The binder covers a patch of the target formed by one face of a helix and a neighbouring loop. That target is a bacterial enzyme, UDP-4-amino-4,6-dideoxy-N-acetyl-beta-L-altrosamine N-acetyltransferase, and the design is a 63-residue minibinder. All structures and outcomes here are computed predictions, untested by experiment.

Target sequence: MIFLRELTRSDLQNTLRWRQDPLLVENLGEPFRYINPETEAAWFEAYLQNRAQNVRLAICESETQTHIGNLNLTQIHAVHRSAEFSILIGEAEARGKNYGTLATRLGLKHAFEDLHLNRVYLQHREDNLAAHTLYLKTGFQVEGCLRQAYFKQGHYLNAVVMSILAEDYFRNSTSTC

Starting binder: SMILTEDDLEFLLERLRQLRAEYRRRPSRKIGEDIELAIRMIRQYFDENGLSEAAFQAAVAAA

In silico complex, binder last:
């Protein structure tokens, strides 16, 4: 069982540790960069000044209250009612327990029911089939492909673009896409 | 970073069944491509868990 809460300053010890794991960073599709605590703290302080356009949540295991990952709604657009979605399960022992699926459902509930968004979108590297499965299970649909958007170990890879609309979310119990 | 789980396999097998039923009713290139992708994702689950080729073929055939 998991719950979401807003990211706090004390969570940064975990987020920094996860950013320092090259395998986790590679799976996110970003190049690894060395990063220090001051840079992470500056990022968080900038977030606090821009909360209208970004929601940064900690994913926590209910029984232990342990911070195990992050979930983000970013680029929140007041007119278009849209946001970009991202998720990370940072703790290795928390993977394989469907926590990503559960957290995504809670994040979509917040996006559509609390923030009244119309559209939530994301992209993932085309070879990340586990992410693709997670997003399909939670109601996202493929809407496009960004050609050669990622570089990995000497090769370019496409990005898969997916989205879910408010009407899909509220209708989605037995619907076909 | 994400690993395919048993719950993912159950979802993918159900999705494969639904896609095949839709394809039989109304074939299309898009549905055919979705079927192939579902099978690739199921294969990744079997590979990640060290399961046999025979078990994979049986699971895909049963869907």
């Amino acid at each position: 069982m998991i719950f979401l809460r807003e990211l706090t300053r004390s969570d940064l010890q975990n987020t920094l540790r996860w950013r320092q794991d090259p395998l986790l960073v590679e799976n996110l599709g970003e190049p690894f960069r060395y990063i220090n605590p001051e840079t992470e703290a500056a990022w968080f302080e900038a977030y606090l000044q821009n909360r209208a356009q970004n929601v940064r949540l900690a994913i926590c295991e209910s029984e232990t209250q342990t911070h195990i990952g992050n979930l983000n709604l970013t680029q929140i657009h007041a007119v278009h009612r849209s946001a970009e979605f991202s998720i990370l399960i940072g703790e290795a022992e928390a993977r394989g327990k469907n926590y990503g699926t559960l957290a995504t459902r809670l994040g979509l509930k917040h996006a559509f029911e609390d923030l009244h968004l119309n559209r939530v979108y994301l992209q993932h590297r085309e070879d990340n089939l586990a992410a693709h499965t997670l997003y399909l299970k939670t109601g996202f649909q493929v809407e496009g492909c960004l050609r050669q958007a990622y570089f990995k170990q000497g090769h370019y890879l496409n990005a898969v673009v997916m989205s879910i609309l408010a009407e899909d979310y509220f209708r989605n119990s037995t619907s076909t896409c | 970073s994400m690993i395919l789980t048993e719950d993912d396999l159950e979802f993918l097998l159900e999705r494969l069944r639904q896609l095949r039923a839709e394809y039989r009713r109304r074939p299309s290139r898009k549905i055919g491509e979705d079927i192939e992708l579902a099978i690739r994702m199921i294969r990744q689950y079997f590979d990640e868990n060290g399961l046999s080729e025979a078990a994979f073929q049986a699971a895909v055939a049963a869907a």

Each variant changes binder residues in the template, meaning the best design so far, and is compared with it.

## Position 40

What does R40G do to an arginine in the binder's second helix that only grazes the target's L129?

The change is expected to hurt, and the template stays. Glycine grazes L129 too, so the contacts do not explain the result. Its flexibility may weaken the helix.

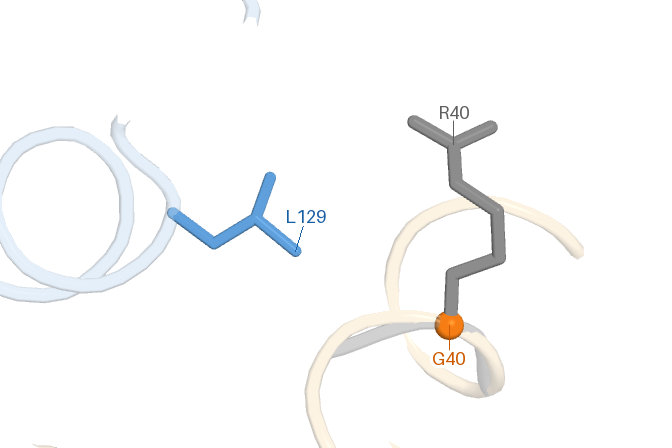
R40G beside the target's L129, with the old side chain gray, the new one orange and target residues blue. Throughout, dashed lines are the polar contacts of just the one model drawn; only those that persist from model to model count as bonds in the text.

## Positions 11 and 40

F11, in the binder's first helix, rests against the target's L136 and K137, while R40 brushes L129. What happens with F11L and R40Y together?

Predicted binding is weaker, and neither change is kept. The model cannot place this variant with confidence. Leucine may cover less surface than the aromatic ring, but the tyrosine could also be responsible.

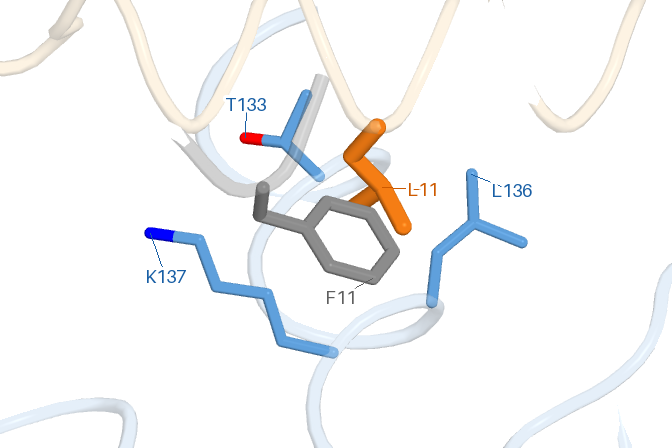
F11L with the target's T133, L136 and K137.

## Position 41

How does M41E fare, replacing a second-helix methionine that lies against the target's L129 and H132?

It comes out behind in the prediction and is dropped. No reliable binding position emerges. A charge beside L129 probably gives up favorable contact with water for little in return.

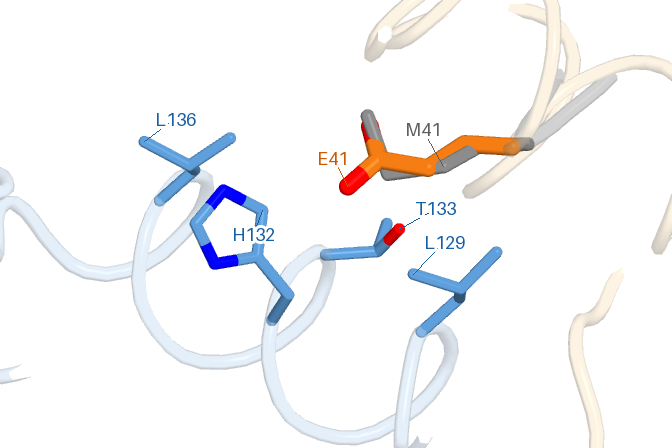
M41E with the target's L129, H132, T133 and L136.

## Position 11

What follows when F11E puts an acid in place of the binder's ring against the target's L136 and K137?

The variant is far less likely to bind, by the model, and is discarded. Its placement is uncertain. Glutamate could in principle pair with K137, but the result suggests that nonpolar contact with the leucine and the lysine's carbon chain matters more.

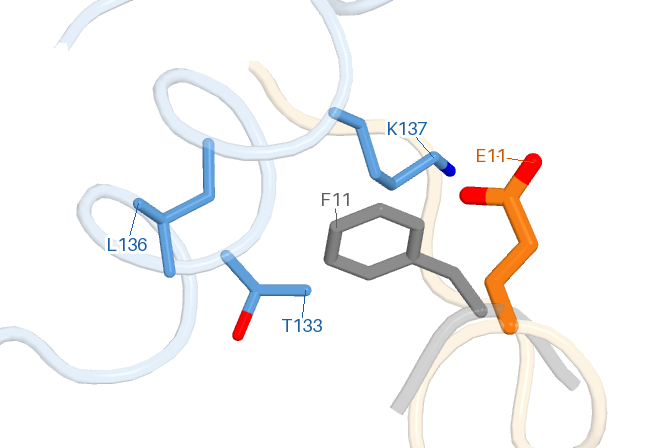
F11E laid onto the template's pose, with the target's T133, L136 and K137.

## Positions 11 and 37

F11 meets the target's L136 and K137, and L37, in the binder's second helix, meets H132. What do F11M and L37K do as a pair?

They are predicted to destabilize the complex greatly, so the template stands. The model finds no convincing arrangement of the chains. Methionine lacks the flat ring and lysine adds charge to a nonpolar position, and either could be costly.

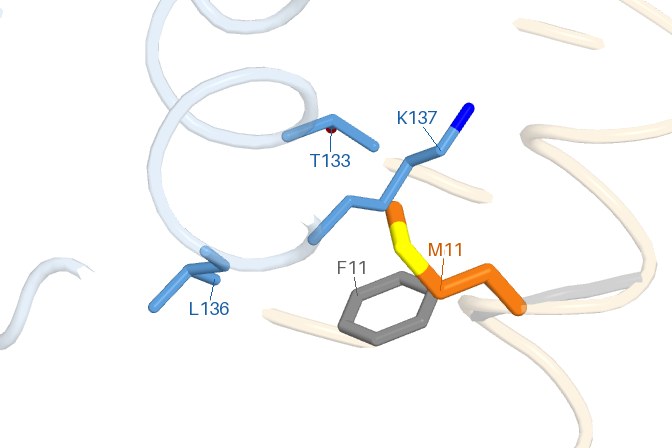
F11M laid onto the template's pose, with the target's T133, L136 and K137.

## Positions 1 and 37

The binder's opening loop begins with S1, which skims the target's N27 and R95, while L37 sits against H132. What comes of S1M with L37M?

Predicted binding is stronger, and this variant becomes the template. M1 lies against the target's L23 and R95, with a backbone hydrogen bond to R95. M37 keeps the H132 contact, and the binder's M41 now also reaches T133. The longer nonpolar side chain at position 1 is a plausible cause, though neither change is tested alone.

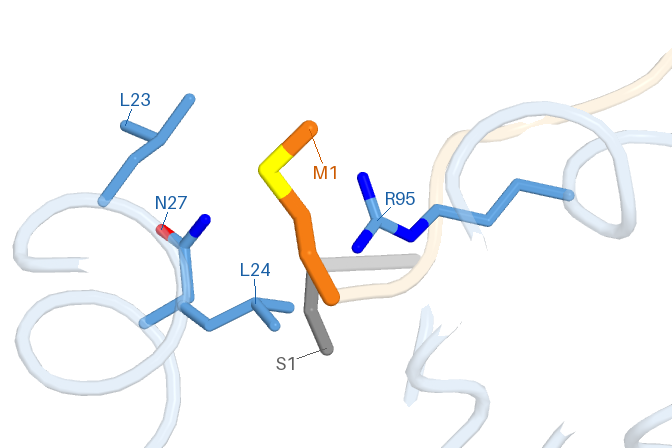
S1M with the target's L23, L24, N27 and R95.

## Position 41 again

The binder's M41 now touches the target's L129, H132 and T133. What is the effect of M41A?

It comes out far ahead in the prediction and is carried forward. Alanine touches only L129, so the gain does not come from added contact here. Methionine may crowd the target's helix, whereas a small, helix-favoring residue lets the surfaces settle together. Glutamate, both longer than alanine and charged, would offer no such relief.

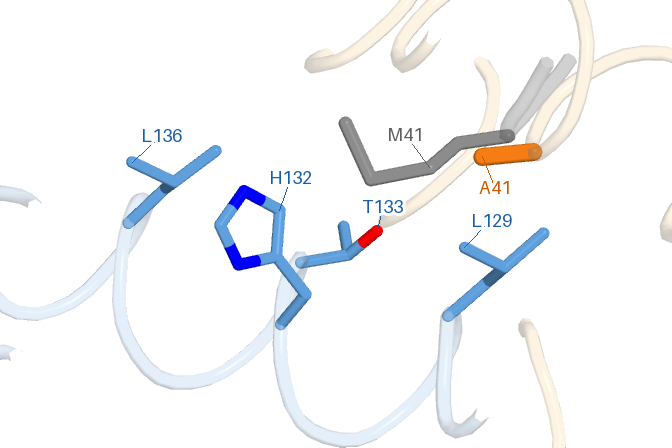
M41A with the target's L129, H132, T133 and L136.

## Position 4

L4, in the binder's opening loop, nestles against the target's A130 and T133. How does its isomer compare in L4I?

The change is expected to hurt badly and is not kept. Isoleucine holds A130 but loses T133, the binder shifts, and its T5 and D7 no longer lie against the target's N98. Branching next to the backbone probably fits this spot poorly.

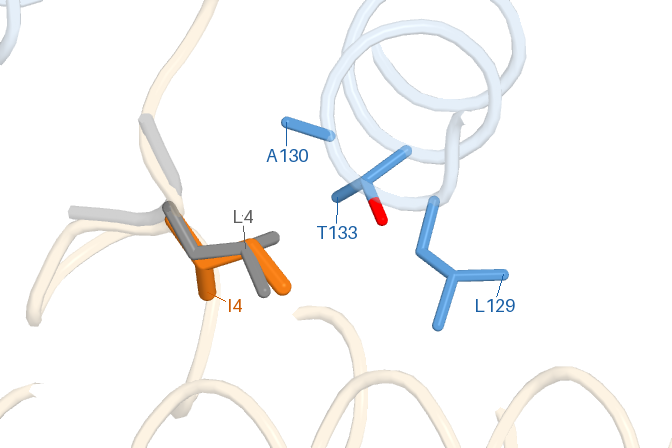
L4I with the target's L129, A130 and T133.

## Position 15

What does R15V do to a first-helix arginine that leans on the target's L136?

This variant is less likely to bind, by the model, and the template holds. Valine makes no lasting contact with the target, and the binder's D7 loses touch with N98. Arginine's long carbon chain likely supplies a reach that valine lacks.

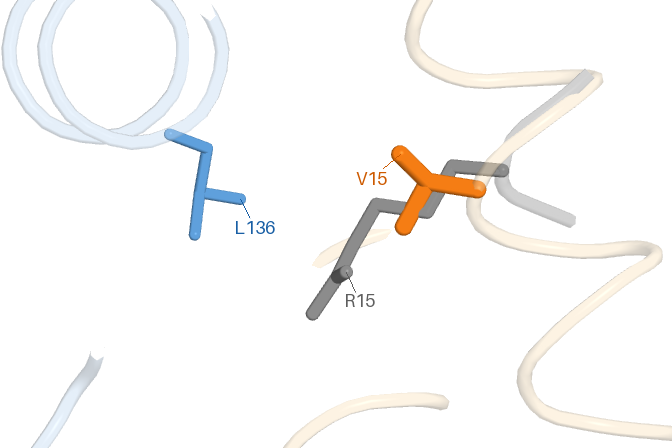
R15V with the target's L136.

## Position 22

E22, in the binder's first helix, has no persistent contact with the target. What happens when E22R reverses its charge?

Predicted binding is about the same, and the template keeps E22. Arginine also stays clear of the target, which probably explains why the charge matters so little.

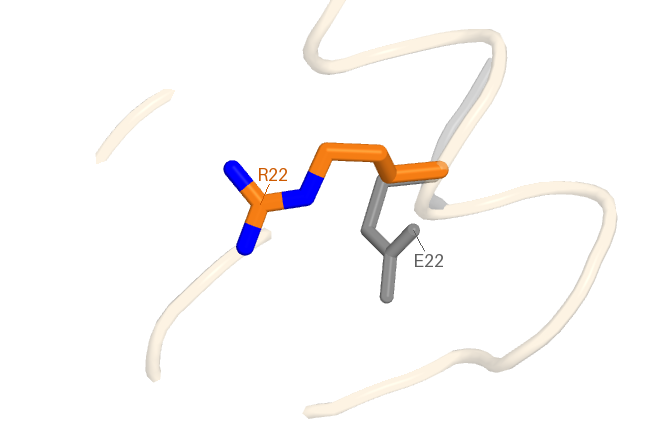
E22R, with no target residue close enough to be drawn.

## Position 2

M2, in the binder's opening loop, currently touches the target's A130 and L134. How does M2L turn out?

It is predicted to stabilize the complex and joins the template. Leucine sits against A131 and L134. Nearby, the binder's M1 gains a backbone-to-backbone hydrogen bond with the target's I89, and the binder's I3 meets G96. The more compact side chain may seat the whole loop better.

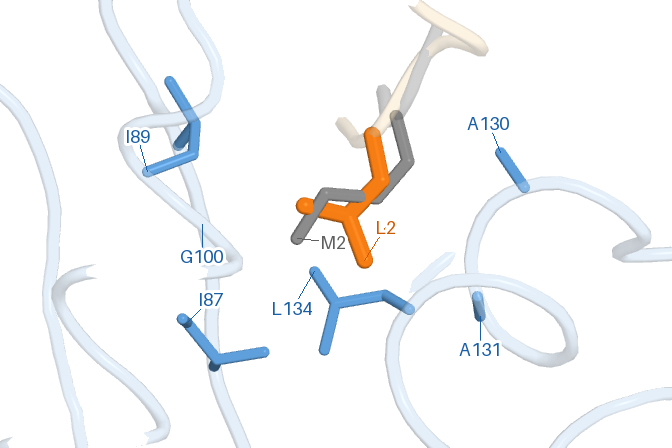
M2L with the target's I87, I89, G100, A130, A131 and L134.

## Position 5

The binder's loop residue T5 touches the target's G96 and N98 and forms a hydrogen bond with N98. What does T5N bring?

The variant comes out behind in the prediction and is set aside. Asparagine keeps that bond and the G96 contact, and adds a hydrogen bond to the G96 backbone, but no longer fits snugly against N98. The binder's M1 loses the target's L23, while M37 regains an H132 contact that had lapsed. Threonine's shape may be worth more than the extra bond.

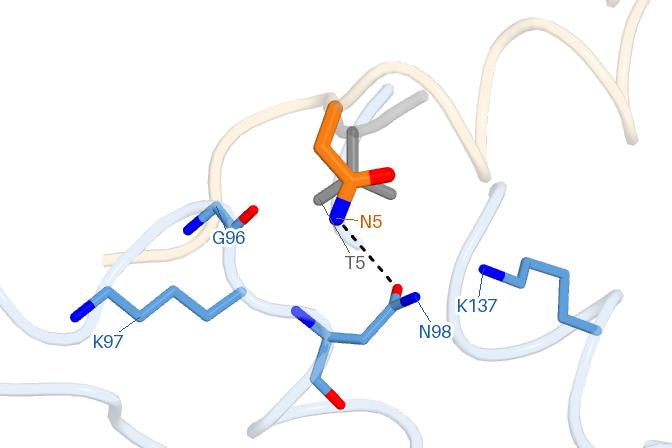
T5N with the target's G96, K97, N98 and K137.

## Position 11 again

The binder's F11 now spans the target's T133, L136 and K137. What is the result of F11D?

Predicted binding is much weaker, so F11 remains. The model gives no trustworthy placement. Like glutamate, aspartate presumably cannot replace the ring's broad nonpolar surface.

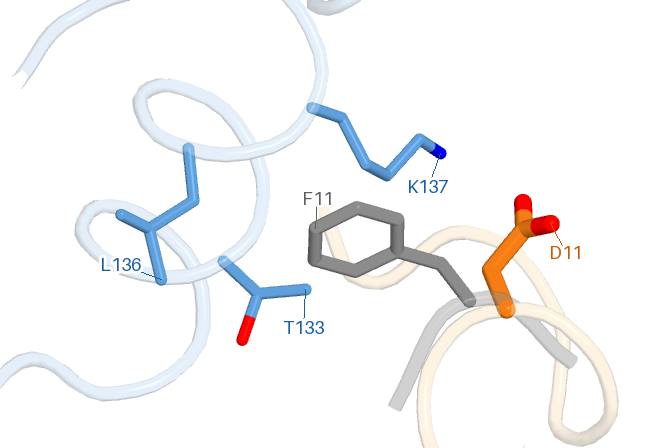
F11D laid onto the template's pose, with the target's T133, L136 and K137.

## Position 8

D8, in the binder's first helix, touches the target's T133 and forms a salt bridge with K137. What does the amide in D8N do?

It is predicted to destabilize the complex severely and is dropped. Where the binder sits becomes uncertain. Asparagine is nearly the same size but neutral, which points to the charge pairing with K137 as the likely loss.

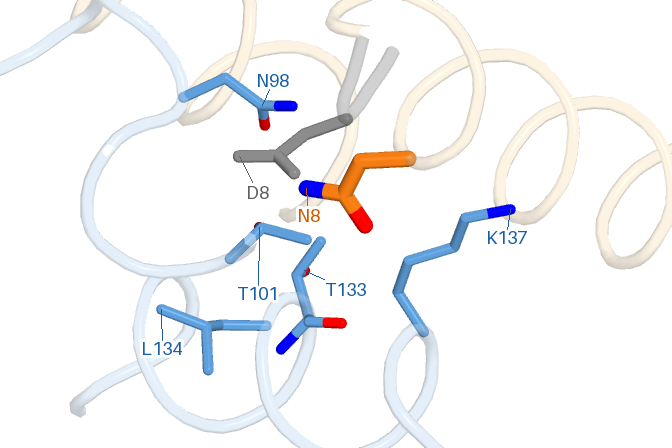
D8N with the target's N98, T101, T133, L134 and K137.

## Positions 1 and 7

M1 touches the target's L23, L24 and R95 and bonds to the I89 backbone, while D7, in the binder's first helix, touches N98. How do M1Q and D7R fare together?

The pair comes out far behind in the prediction, and both are discarded. Q1 meets L24, L88 and R95, with a backbone hydrogen bond to R95, but loses L23 and the I89 bond. R7 only brushes N98 and K137, though the binder's M37 picks up H132. A polar group among leucines and a positive charge near K137 are both plausible costs that this variant cannot separate.

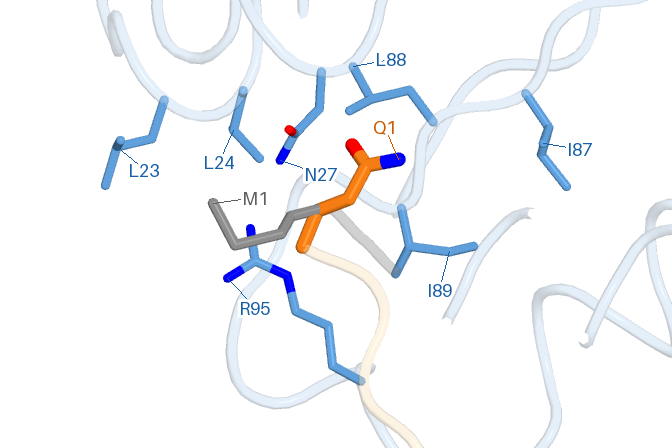
M1Q with the target's L23, L24, N27, I87, L88, I89 and R95.

## Position 7

What happens when D7E lengthens the binder's acid beside the target's N98?

The prediction is essentially level, and the template keeps D7. Glutamate still touches N98, adds a hydrogen bond to it, and reaches K137 to form a salt bridge. The binder's M37 also meets H132. These contacts do not explain the flat result, though ordering a longer side chain may offset them.

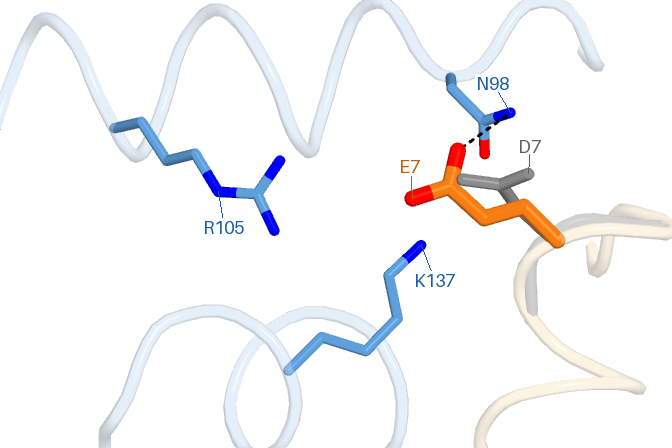
D7E with the target's N98, R105 and K137.

## Positions 4 and 11

The binder's L4 lies against the target's A130 and T133, and F11 against T133, L136 and K137. What do L4K and F11L do in combination?

The variant is much less likely to bind, by the model, and the template is unchanged. No dependable docking is found. Lysine brings charge to a close nonpolar fit and leucine removes the ring, but their shares of the loss are unknown.

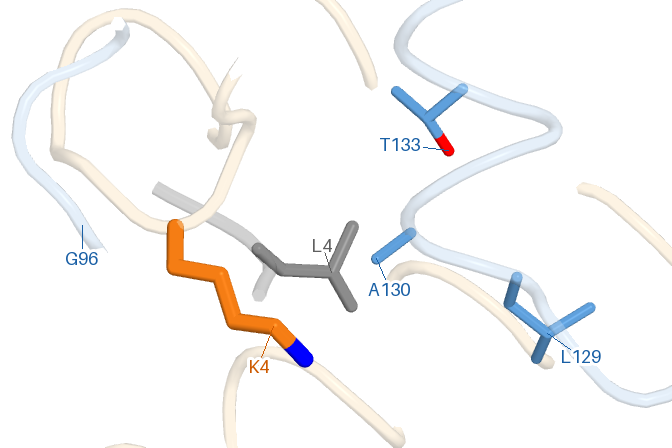
L4K laid onto the template's pose, with the target's G96, L129, A130 and T133.

## What the target wants

The best design overall carries S1M, M2L, L37M and M41A. It comes out far ahead of the start in the prediction, with a confidently modelled interface.

Final binder: MLILTEDDLEFLLERLRQLRAEYRRRPSRKIGEDIEMAIRAIRQYFDENGLSEAAFQAAVAAA

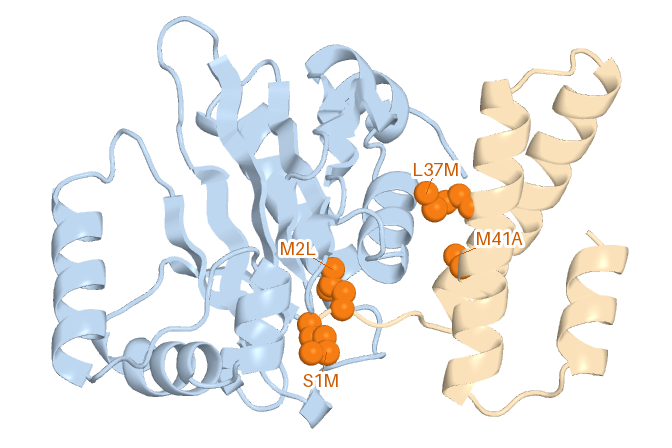
The whole final complex, with the target pale blue, the binder pale orange and the side chains that differ from the start as orange spheres.

In the binder's opening loop, the predictions favor nonpolar side chains of particular shapes: leucine at position 2 against the target's A131 and L134, and leucine at 4 against A130 and T133. Methionine at 1 appears to suit L23, L24 and R95, although it is never changed alone. Threonine at 5 is preferred to asparagine beside G96 and N98.

In the first helix, they favor a negative charge at 8 for the target's K137, phenylalanine at 11 across T133, L136 and K137, and a long side chain such as arginine at 15 to reach L136. Either acid serves at 7, and position 22 tolerates either charge. In the second helix, they favor a small, uncharged residue at 41, facing L129.

The predictions argue against acids at 11 or 41, a neutral amide at 8, isoleucine at 4, valine at 15 and glycine at 40. On this surface, they appear to reward a good fit more than added contacts.